Shaping a nanobody against a Streptomyces carrier domain

An acidic patch at the end of a helix is an awkward thing to grip. Its carboxylates and exposed backbone are comfortable in water, so a binder that covers them must offer replacement partners while also fitting the nonpolar groups nearby. Here that patch belongs to a carrier domain-containing protein from an unclassified Streptomyces, and the binder is a nanobody. All the complexes are computer models, and every outcome is predicted from them rather than measured.

Target: MTAAVRTTLDTVRTLIKGSLEHPALLDRLGDEEDFARAGIGSGELIRIALSLEDELGRPLQDEELLGLTSVRAVASLIGAEAN

Starting nanobody: QVQLQESGGGLVQAGGSLRLSCAASGRTSSIGRNGWFRQAPGKEREFVAAISKFGITTKYVDSVKGRFTISRDNSKNTVYLEMNSLKPEDTAVYYCGAPDSSRYSRDWTGDYDYWGQGTQVTVSS

Modelled complex:
């Protein structure tokens, strides 16, 4: 489970990097750190959400969109979806 | 401007295993979701399995769940279908497909634009 969670977090980081203006920013971001406080802008957050919708094959609910605040939060959403 | 090439098909006895590969070339940065389909003689092409761009989500037709595993290695631009516990009913030409990057639809069973030439899988009893 811990190894599986780390693998999911690495995949999430790859997805997020594809949406960032400056992907290297993510290399310095901890799993729990807030995206907005780390300088990830609203346009980048929208692209992250769209990429995640493509991966899940469905739109995100408003609650899920508001919760996309960290690498761990994205990974948790994916873990709940994978059930 | 995306080309897909399947390989790994062949003749195998029932209960056996095969691993199919789908190698992508051309504008591979635009490739997202990939799917496997199959067509038996006299039947329509049917959905088998699909995998999302980053491999987070997989989908399977019910008849292959637990026996087939789809995976991908994006560093090699290759998608795999590991087929175990093969049955004569799995005999078909297997095709890999990918949607055009402009496609918005999320119907993973039907919205594919690029196709390979196919690889024959024959499962003898």
């Amino acid at each position: 489970m811990t190894a599986a969670v780390r693998t999911t977090l690495d995949t999430v980081r790859t997805l997020i990097k594809g949406s960032l203006e400056h992907p290297a920013l993510l290399d310095r971001l901890g799993d729990e750190e807030d995206f907005a406080r780390a300088g990830i802008g609203s346009g980048e957050l929208i692209r992250i959400a769209l990429s995640l919708e493509d991966e899940l094959g469905r739109p995100l609910q408003d609650e899920e969109l508001l919760g996309l605040t960290s690498v761990r939060a994205v990974a948790s959403l994916i873990g709940a979806e994978a059930n | 401007q995306v080309q897909l090439q399947e390989s790994g098909g062949g003749l195998v006895q029932a209960g056996g295993s095969l691993r199919l590969s789908c190698a992508a070339s051309g504008r591979t940065s635009s490739i997202g979701r990939n799917g496997w389909f199959r067509q038996a003689p006299g039947k329509e092409r049917e959905f088998v399995a699909a995998i999302s761009k980053f491999g987070i989500t997989t989908k399977y037709v019910d008849s292959v769940k637990g026996r087939f595993t789809i995976s991908r290695d994006n560093s090699k631009n290759t998608v795999y279908l590991e087929m175990n516990s093969l049955k004569p009913e799995d005999t078909a030409v297997y095709y890999c497909g990918a949607p055009d990057s402009s496609r918005y639809s999320r119907d993973w069973t039907g919205d594919y634009d690029y196709w390979g030439q196919g690889t024959q899988v024959t499962v003898s009893s």

Numbering runs sequentially along each chain, not by an antibody scheme. At first, the binder's Ser52, Lys53, Phe54 and Thr57, in the CDR2 loop, all hydrogen-bond to target Glu55. Phe54 also rests against target Thr14 and Leu15, and binder Ile56 against Thr11, Glu55 and Ile78. In CDR3, Trp108 lies over target Gly57. Each variant is built on, and compared with, the best design so far, called the working design.

Variant K53R + F54N + G55P is predicted to behave as a severely compromised binder. No reliable pose emerges. Asparagine removes the CDR2 ring that covered target Thr14 and Leu15, and proline restricts the backbone beside Glu55. Either could hurt, but the replacements cannot be separated, and the starting design stays.

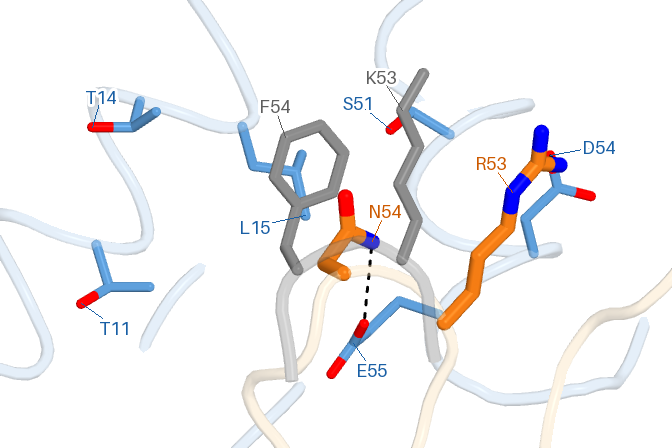
F54N and K53R near target Thr14, Leu15 and Glu55, with old side chains gray, new ones orange and target residues blue. In every panel, a dashed line is a polar contact in that particular model; the text follows the consensus of the predictions, so the two can differ.

Predicted binding after P99L is stronger. This CDR3 proline had no steady contact, and leucine only grazes target Asp54, so the benefit is probably indirect. The pose shifts: binder Arg33 forms a salt bridge with Asp54, Thr57 settles against target Leu56, and Phe54 takes over from Ile56 at target Thr11. P99L enters the working design.

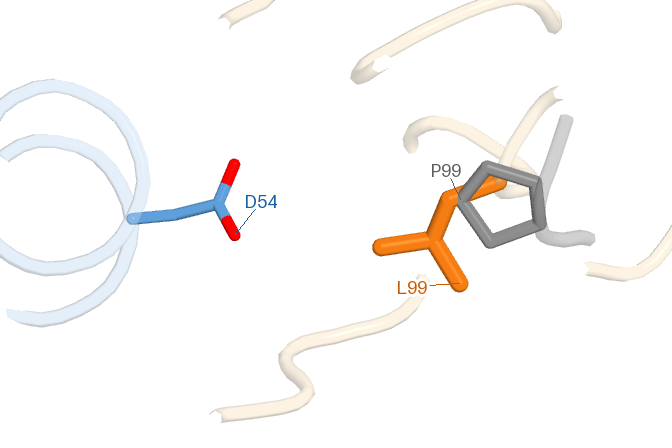
P99L beside target Asp54, with the old binder laid onto the new pose.

Following S52R + F54Y, the target is expected to be bound far less well, and no dependable pose is found. The binder's small Ser52 had both touched and hydrogen-bonded to target Glu55. Arginine complements that charge but may be too long for the space, although tyrosine is not cleared by this pair alone. Both are dropped.

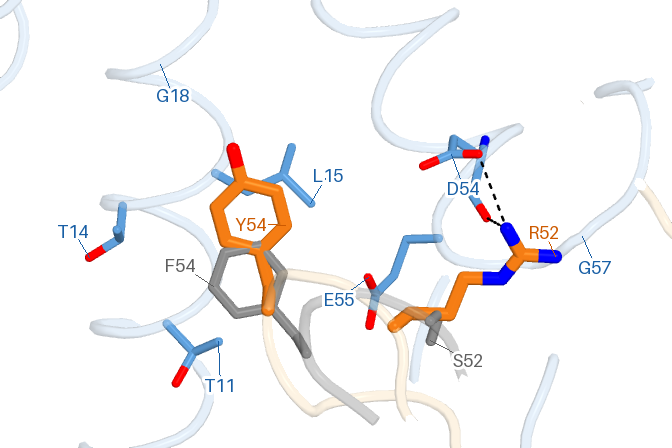
F54Y and S52R near target Thr14, Leu15, Asp54 and Glu55.

T57L is worth a look, because it is predicted to impair binding. The binder's threonine hydrogen-bonded to the backbone of target Glu55 and Leu56. Leucine has no hydroxyl and instead meets target Ile78 and Ala82. The pose moves, exchanging binder Arg33's salt bridge for one from Lys53 and pulling Phe54 off target Thr11 and Thr14. The new packing apparently does not repay these losses, so threonine stays.

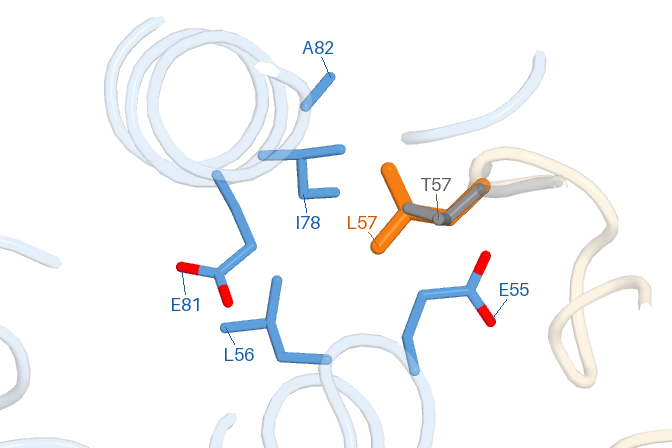
T57L among target Glu55, Leu56, Ile78 and Ala82, with the old binder laid onto the new pose.

Our model estimates that R33K diminishes binding. Lysine keeps the positive charge in CDR1 but only brushes target Asp54, where arginine made a salt bridge. The pose shifts, and binder Gly55 loses a backbone bond to target Glu55. Arginine's longer reach may matter in this arrangement, and it is retained.

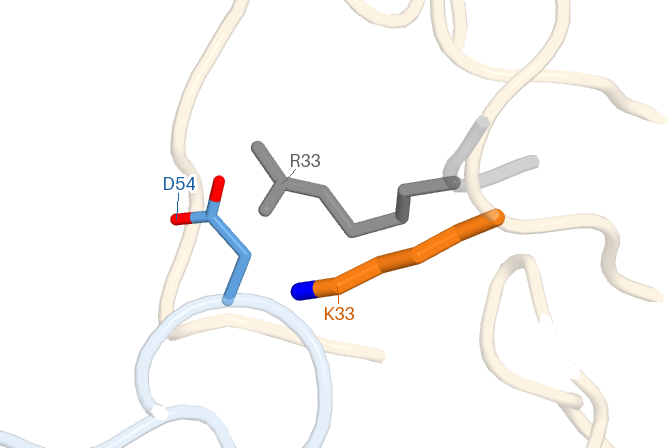
R33K beside target Asp54.

If the binder is edited by F54Y + W108F, it should bind about as strongly. Tyrosine keeps the contacts with target Thr14, Leu15 and Glu55, though not Thr11, and phenylalanine still covers Gly57. The pair is not adopted, but this tolerance of tyrosine points to S52R as the likelier cause of the earlier loss.

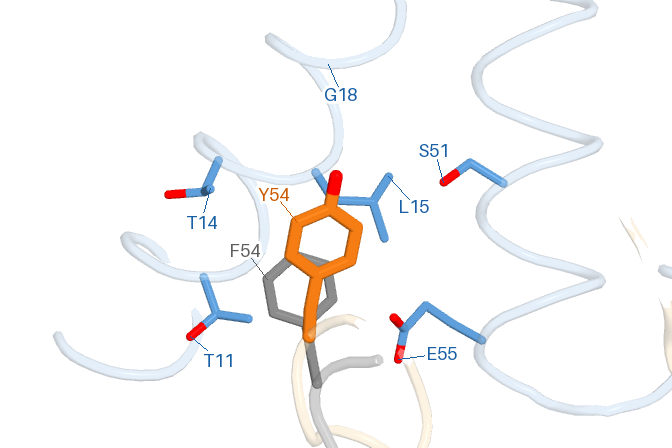
F54Y near target Thr11, Thr14, Leu15 and Glu55.

Variant S52R + F54N + Y104W is modelled as a much poorer binder, with no trustworthy pose. Binder Tyr104, in CDR3, had touched target Leu50 and hydrogen-bonded to Ser51. Since two already suspect CDR2 replacements accompany it, little can be learned about tryptophan, and none is kept.

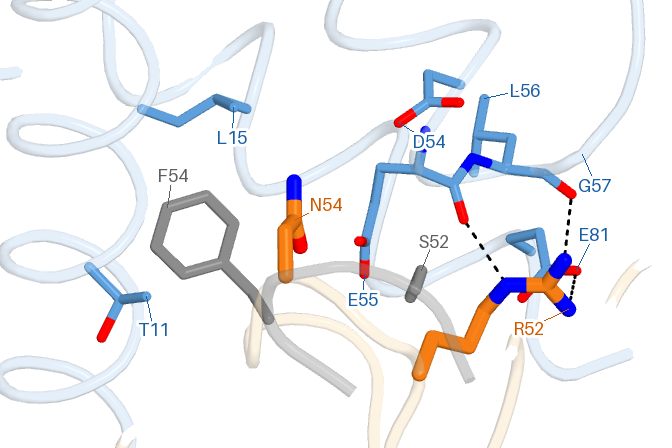
F54N and S52R near target Leu15, Asp54 and Glu55.

Computed binding after F54N + T57D + K59W is far weaker, again without a settled pose. The ring at binder position 54 is gone, and Asp57 brings negative charge toward an acidic surface. Binder Lys59 had only skimmed target Gly57. Blame is uncertain, and the working design stands.

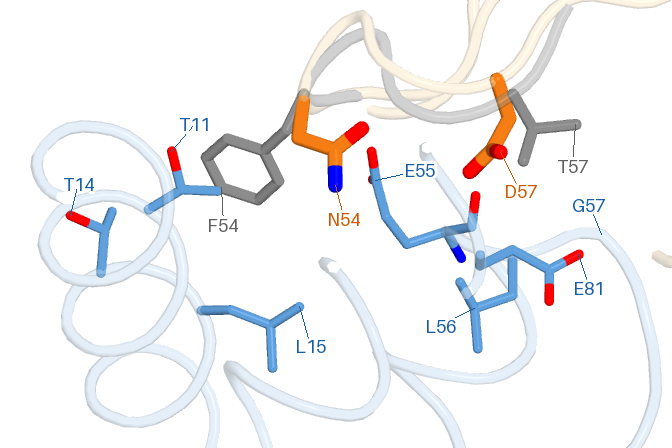
T57D and F54N near target Leu15, Glu55 and Leu56, with the variant laid onto the earlier design's pose.

Following G32S + F54Y + W108F, the target is predicted to be bound better. The two aromatic replacements were neutral together, so G32S makes the difference in this background. Glycine had no steady contact, whereas serine sits against target Asp54 from CDR1. In the shifted pose, binder Tyr104 reaches target Arg58, Ile56 regains Thr11, and Phe108 only brushes the surface. Binder Arg33's salt bridge disappears, so it is evidently not essential. All three replacements are carried forward.

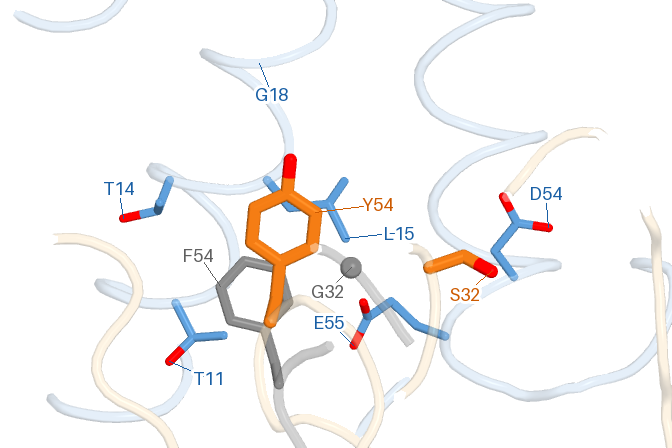
F54Y and G32S near target Thr14, Leu15, Asp54 and Glu55.

S102G + S105G deserves attention, because it improves predicted binding. In CDR3, Ser102 had no steady contact, but Gly102 makes a backbone hydrogen bond to target Asp54, perhaps because glycine lets the loop bend closer. Binder position 105 grazes target Gly57 as before, while Arg106 lets go of Gly57 and Pro59. The credit cannot be divided, and both glycines join the working design.

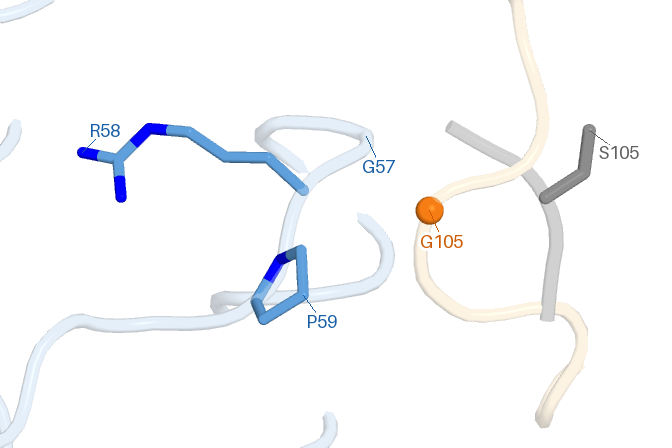
S105G near target Gly57, Arg58 and Pro59, with the old binder laid onto the new pose.

Our model estimates that S32I + S52V weakens binding. Isoleucine still touches target Asp54 and valine still touches Glu55, but the hydrogen bond from binder Ser52 is gone, as is the one from Gly102. Covering carboxylates with hydrocarbon while removing their partners is plausibly costly. Both serines remain.

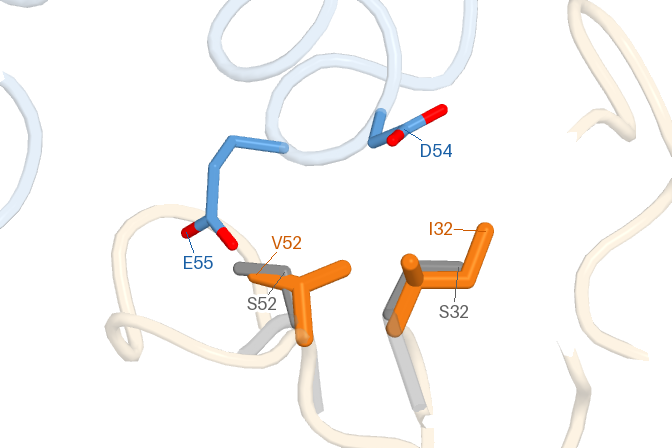
S52V and S32I beside target Asp54 and Glu55.

If edited by I56V + T57Q, the binder is expected to bind less strongly. Valine, one carbon shorter, keeps target Glu55 and Ile78 but misses Thr11. Glutamine is polar, yet fails to reproduce threonine's bond to the Glu55 backbone. Either loss could account for the result, and the pair is set aside.

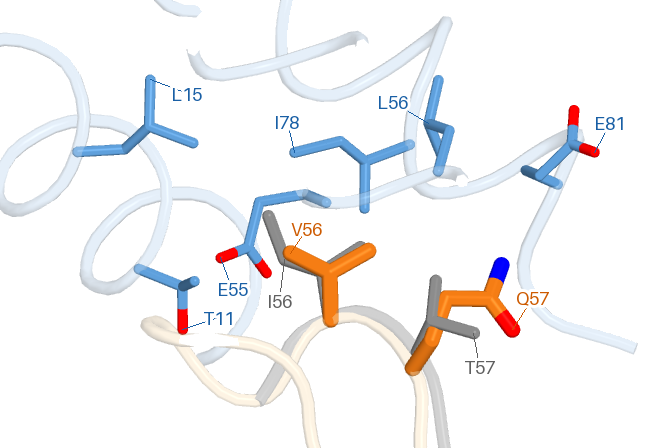
I56V and T57Q near target Thr11, Glu55, Leu56 and Ile78.

Variant S32D + G55A + F108G behaves in the model as a badly compromised binder. Binder Asp32 places a negative charge close to target Asp54, and Gly102 loses its bond there. Ala55 grazes target Glu55 much as glycine did, while Gly108 gives up a light contact. Repulsion is the likeliest explanation, though it is not isolated. Nothing is carried forward.

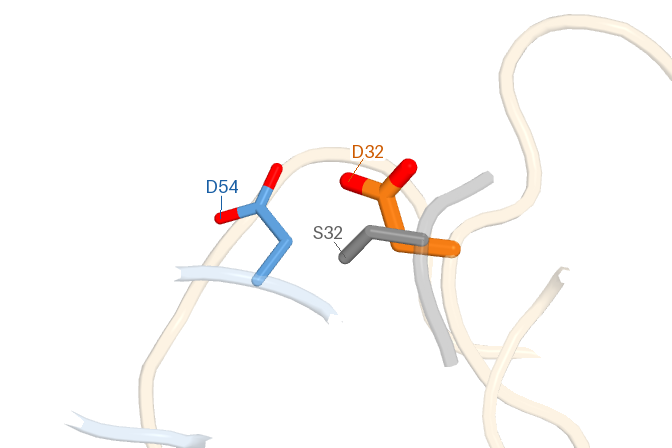
S32D beside target Asp54.

Predicted binding after S32N + Y54H is weaker. Histidine preserves tyrosine's contacts, and binder Asn32 even gains a hydrogen bond to target Asp54, but Gly102's bond is lost once more. A larger residue at position 32 may compete with CDR3 for that aspartate, or the smaller ring may fit less well. The working design is unchanged.

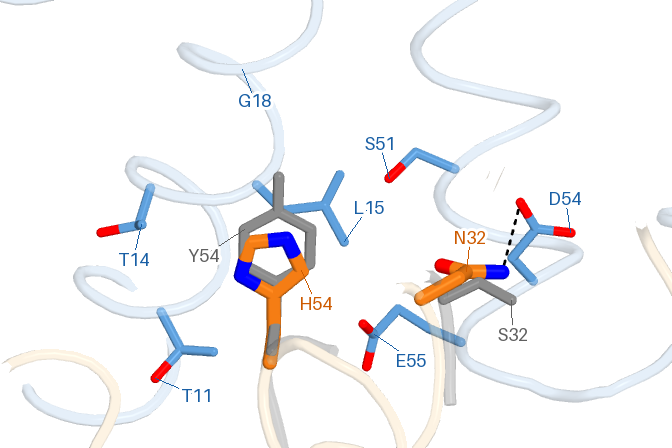
Y54H and S32N near target Thr14, Leu15, Asp54 and Glu55.

Following R106N, the target should be bound about as well as before. This CDR3 arginine no longer had a steady contact, and asparagine merely skims target Gly57 and Arg58. The position appears peripheral in this pose, and arginine stays.

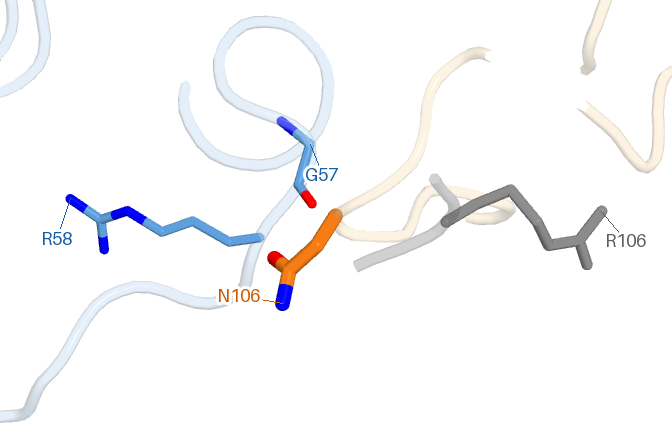
R106N near target Gly57 and Arg58, with the old binder laid onto the new pose.

Y104R is worth examining, because it leaves predicted binding essentially unmoved. The binder's tyrosine lay against target Glu53. Arginine instead forms a salt bridge with Asp54 and a hydrogen bond to the Leu50 backbone. The contacts alone do not explain why this brings no gain, and tyrosine is retained.

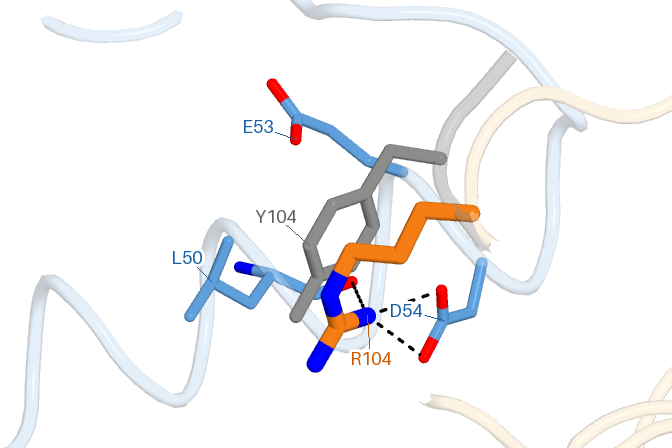
Y104R among target Leu50, Glu53 and Asp54.

Our model estimates that Y54F + G102I + F108L reduces binding. Phenylalanine keeps tyrosine's contacts, and Leu108 has no steady partner. Binder Ile102 leans on target Asp54 without glycine's backbone bond, and Ser32 loses its contact there. Disruption around Asp54 seems the best explanation, despite new bonds from binder Arg33 to the target backbone. These replacements are discarded.

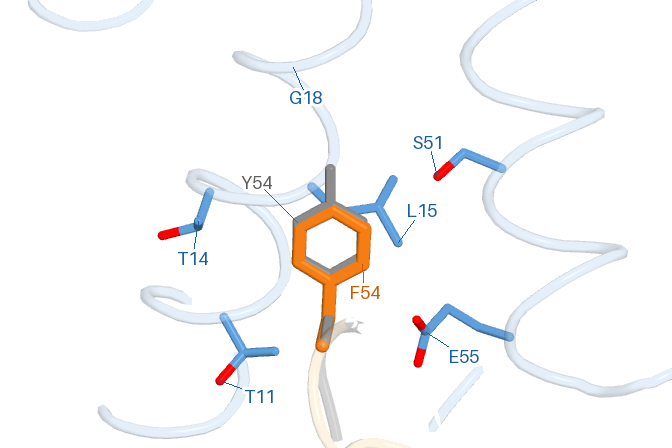
Y54F near target Thr14, Leu15 and Glu55.

The best design overall carries G32S + F54Y + P99L + S102G + S105G + W108F. It is predicted to bind far better than the starting nanobody, with a confidently modelled interface.

Final nanobody: QVQLQESGGGLVQAGGSLRLSCAASGRTSSISRNGWFRQAPGKEREFVAAISKYGITTKYVDSVKGRFTISRDNSKNTVYLEMNSLKPEDTAVYYCGALDSGRYGRDFTGDYDYWGQGTQVTVSS

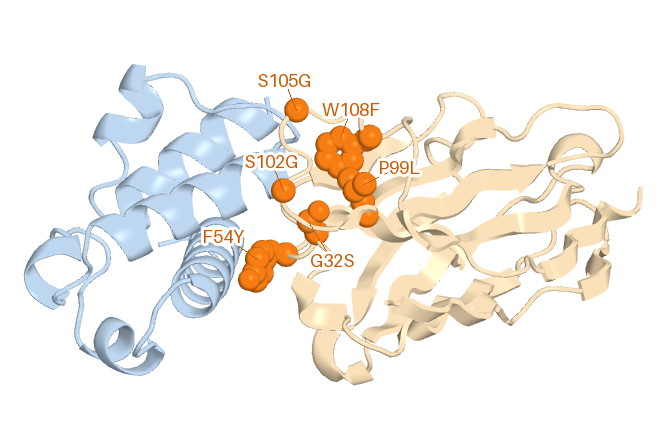
The whole final complex, with the target pale blue, the binder pale orange and side chains that differ from the start as orange spheres.

The predictions favor a binder that surrounds target Glu55 with CDR2 hydrogen bonds, from small hydroxyl-bearing Ser52 and Thr57 and from backbone contacts involving positions 53, 54 and 56. Beside these, they favor phenylalanine or tyrosine at binder position 54 to cover target Thr14 and Leu15, and isoleucine at 56 to span Thr11 and Ile78. Target Asp54 seems best served by small residues, with Ser32 alongside it and Gly102 offering backbone. Leucine is preferred to proline at binder position 99, probably through the pose, while positions 104 and 106 allow some variety.

The choices to avoid, mostly judged from combined replacements, are arginine or valine at binder position 52, asparagine at 54, loss of threonine at 57, bulk at 32 or 102, and negative charge facing the acidic patch. Adding a salt bridge does not guarantee a predicted gain: the models appear to favor a close fit and well-placed hydrogen bonds over opposite charge alone.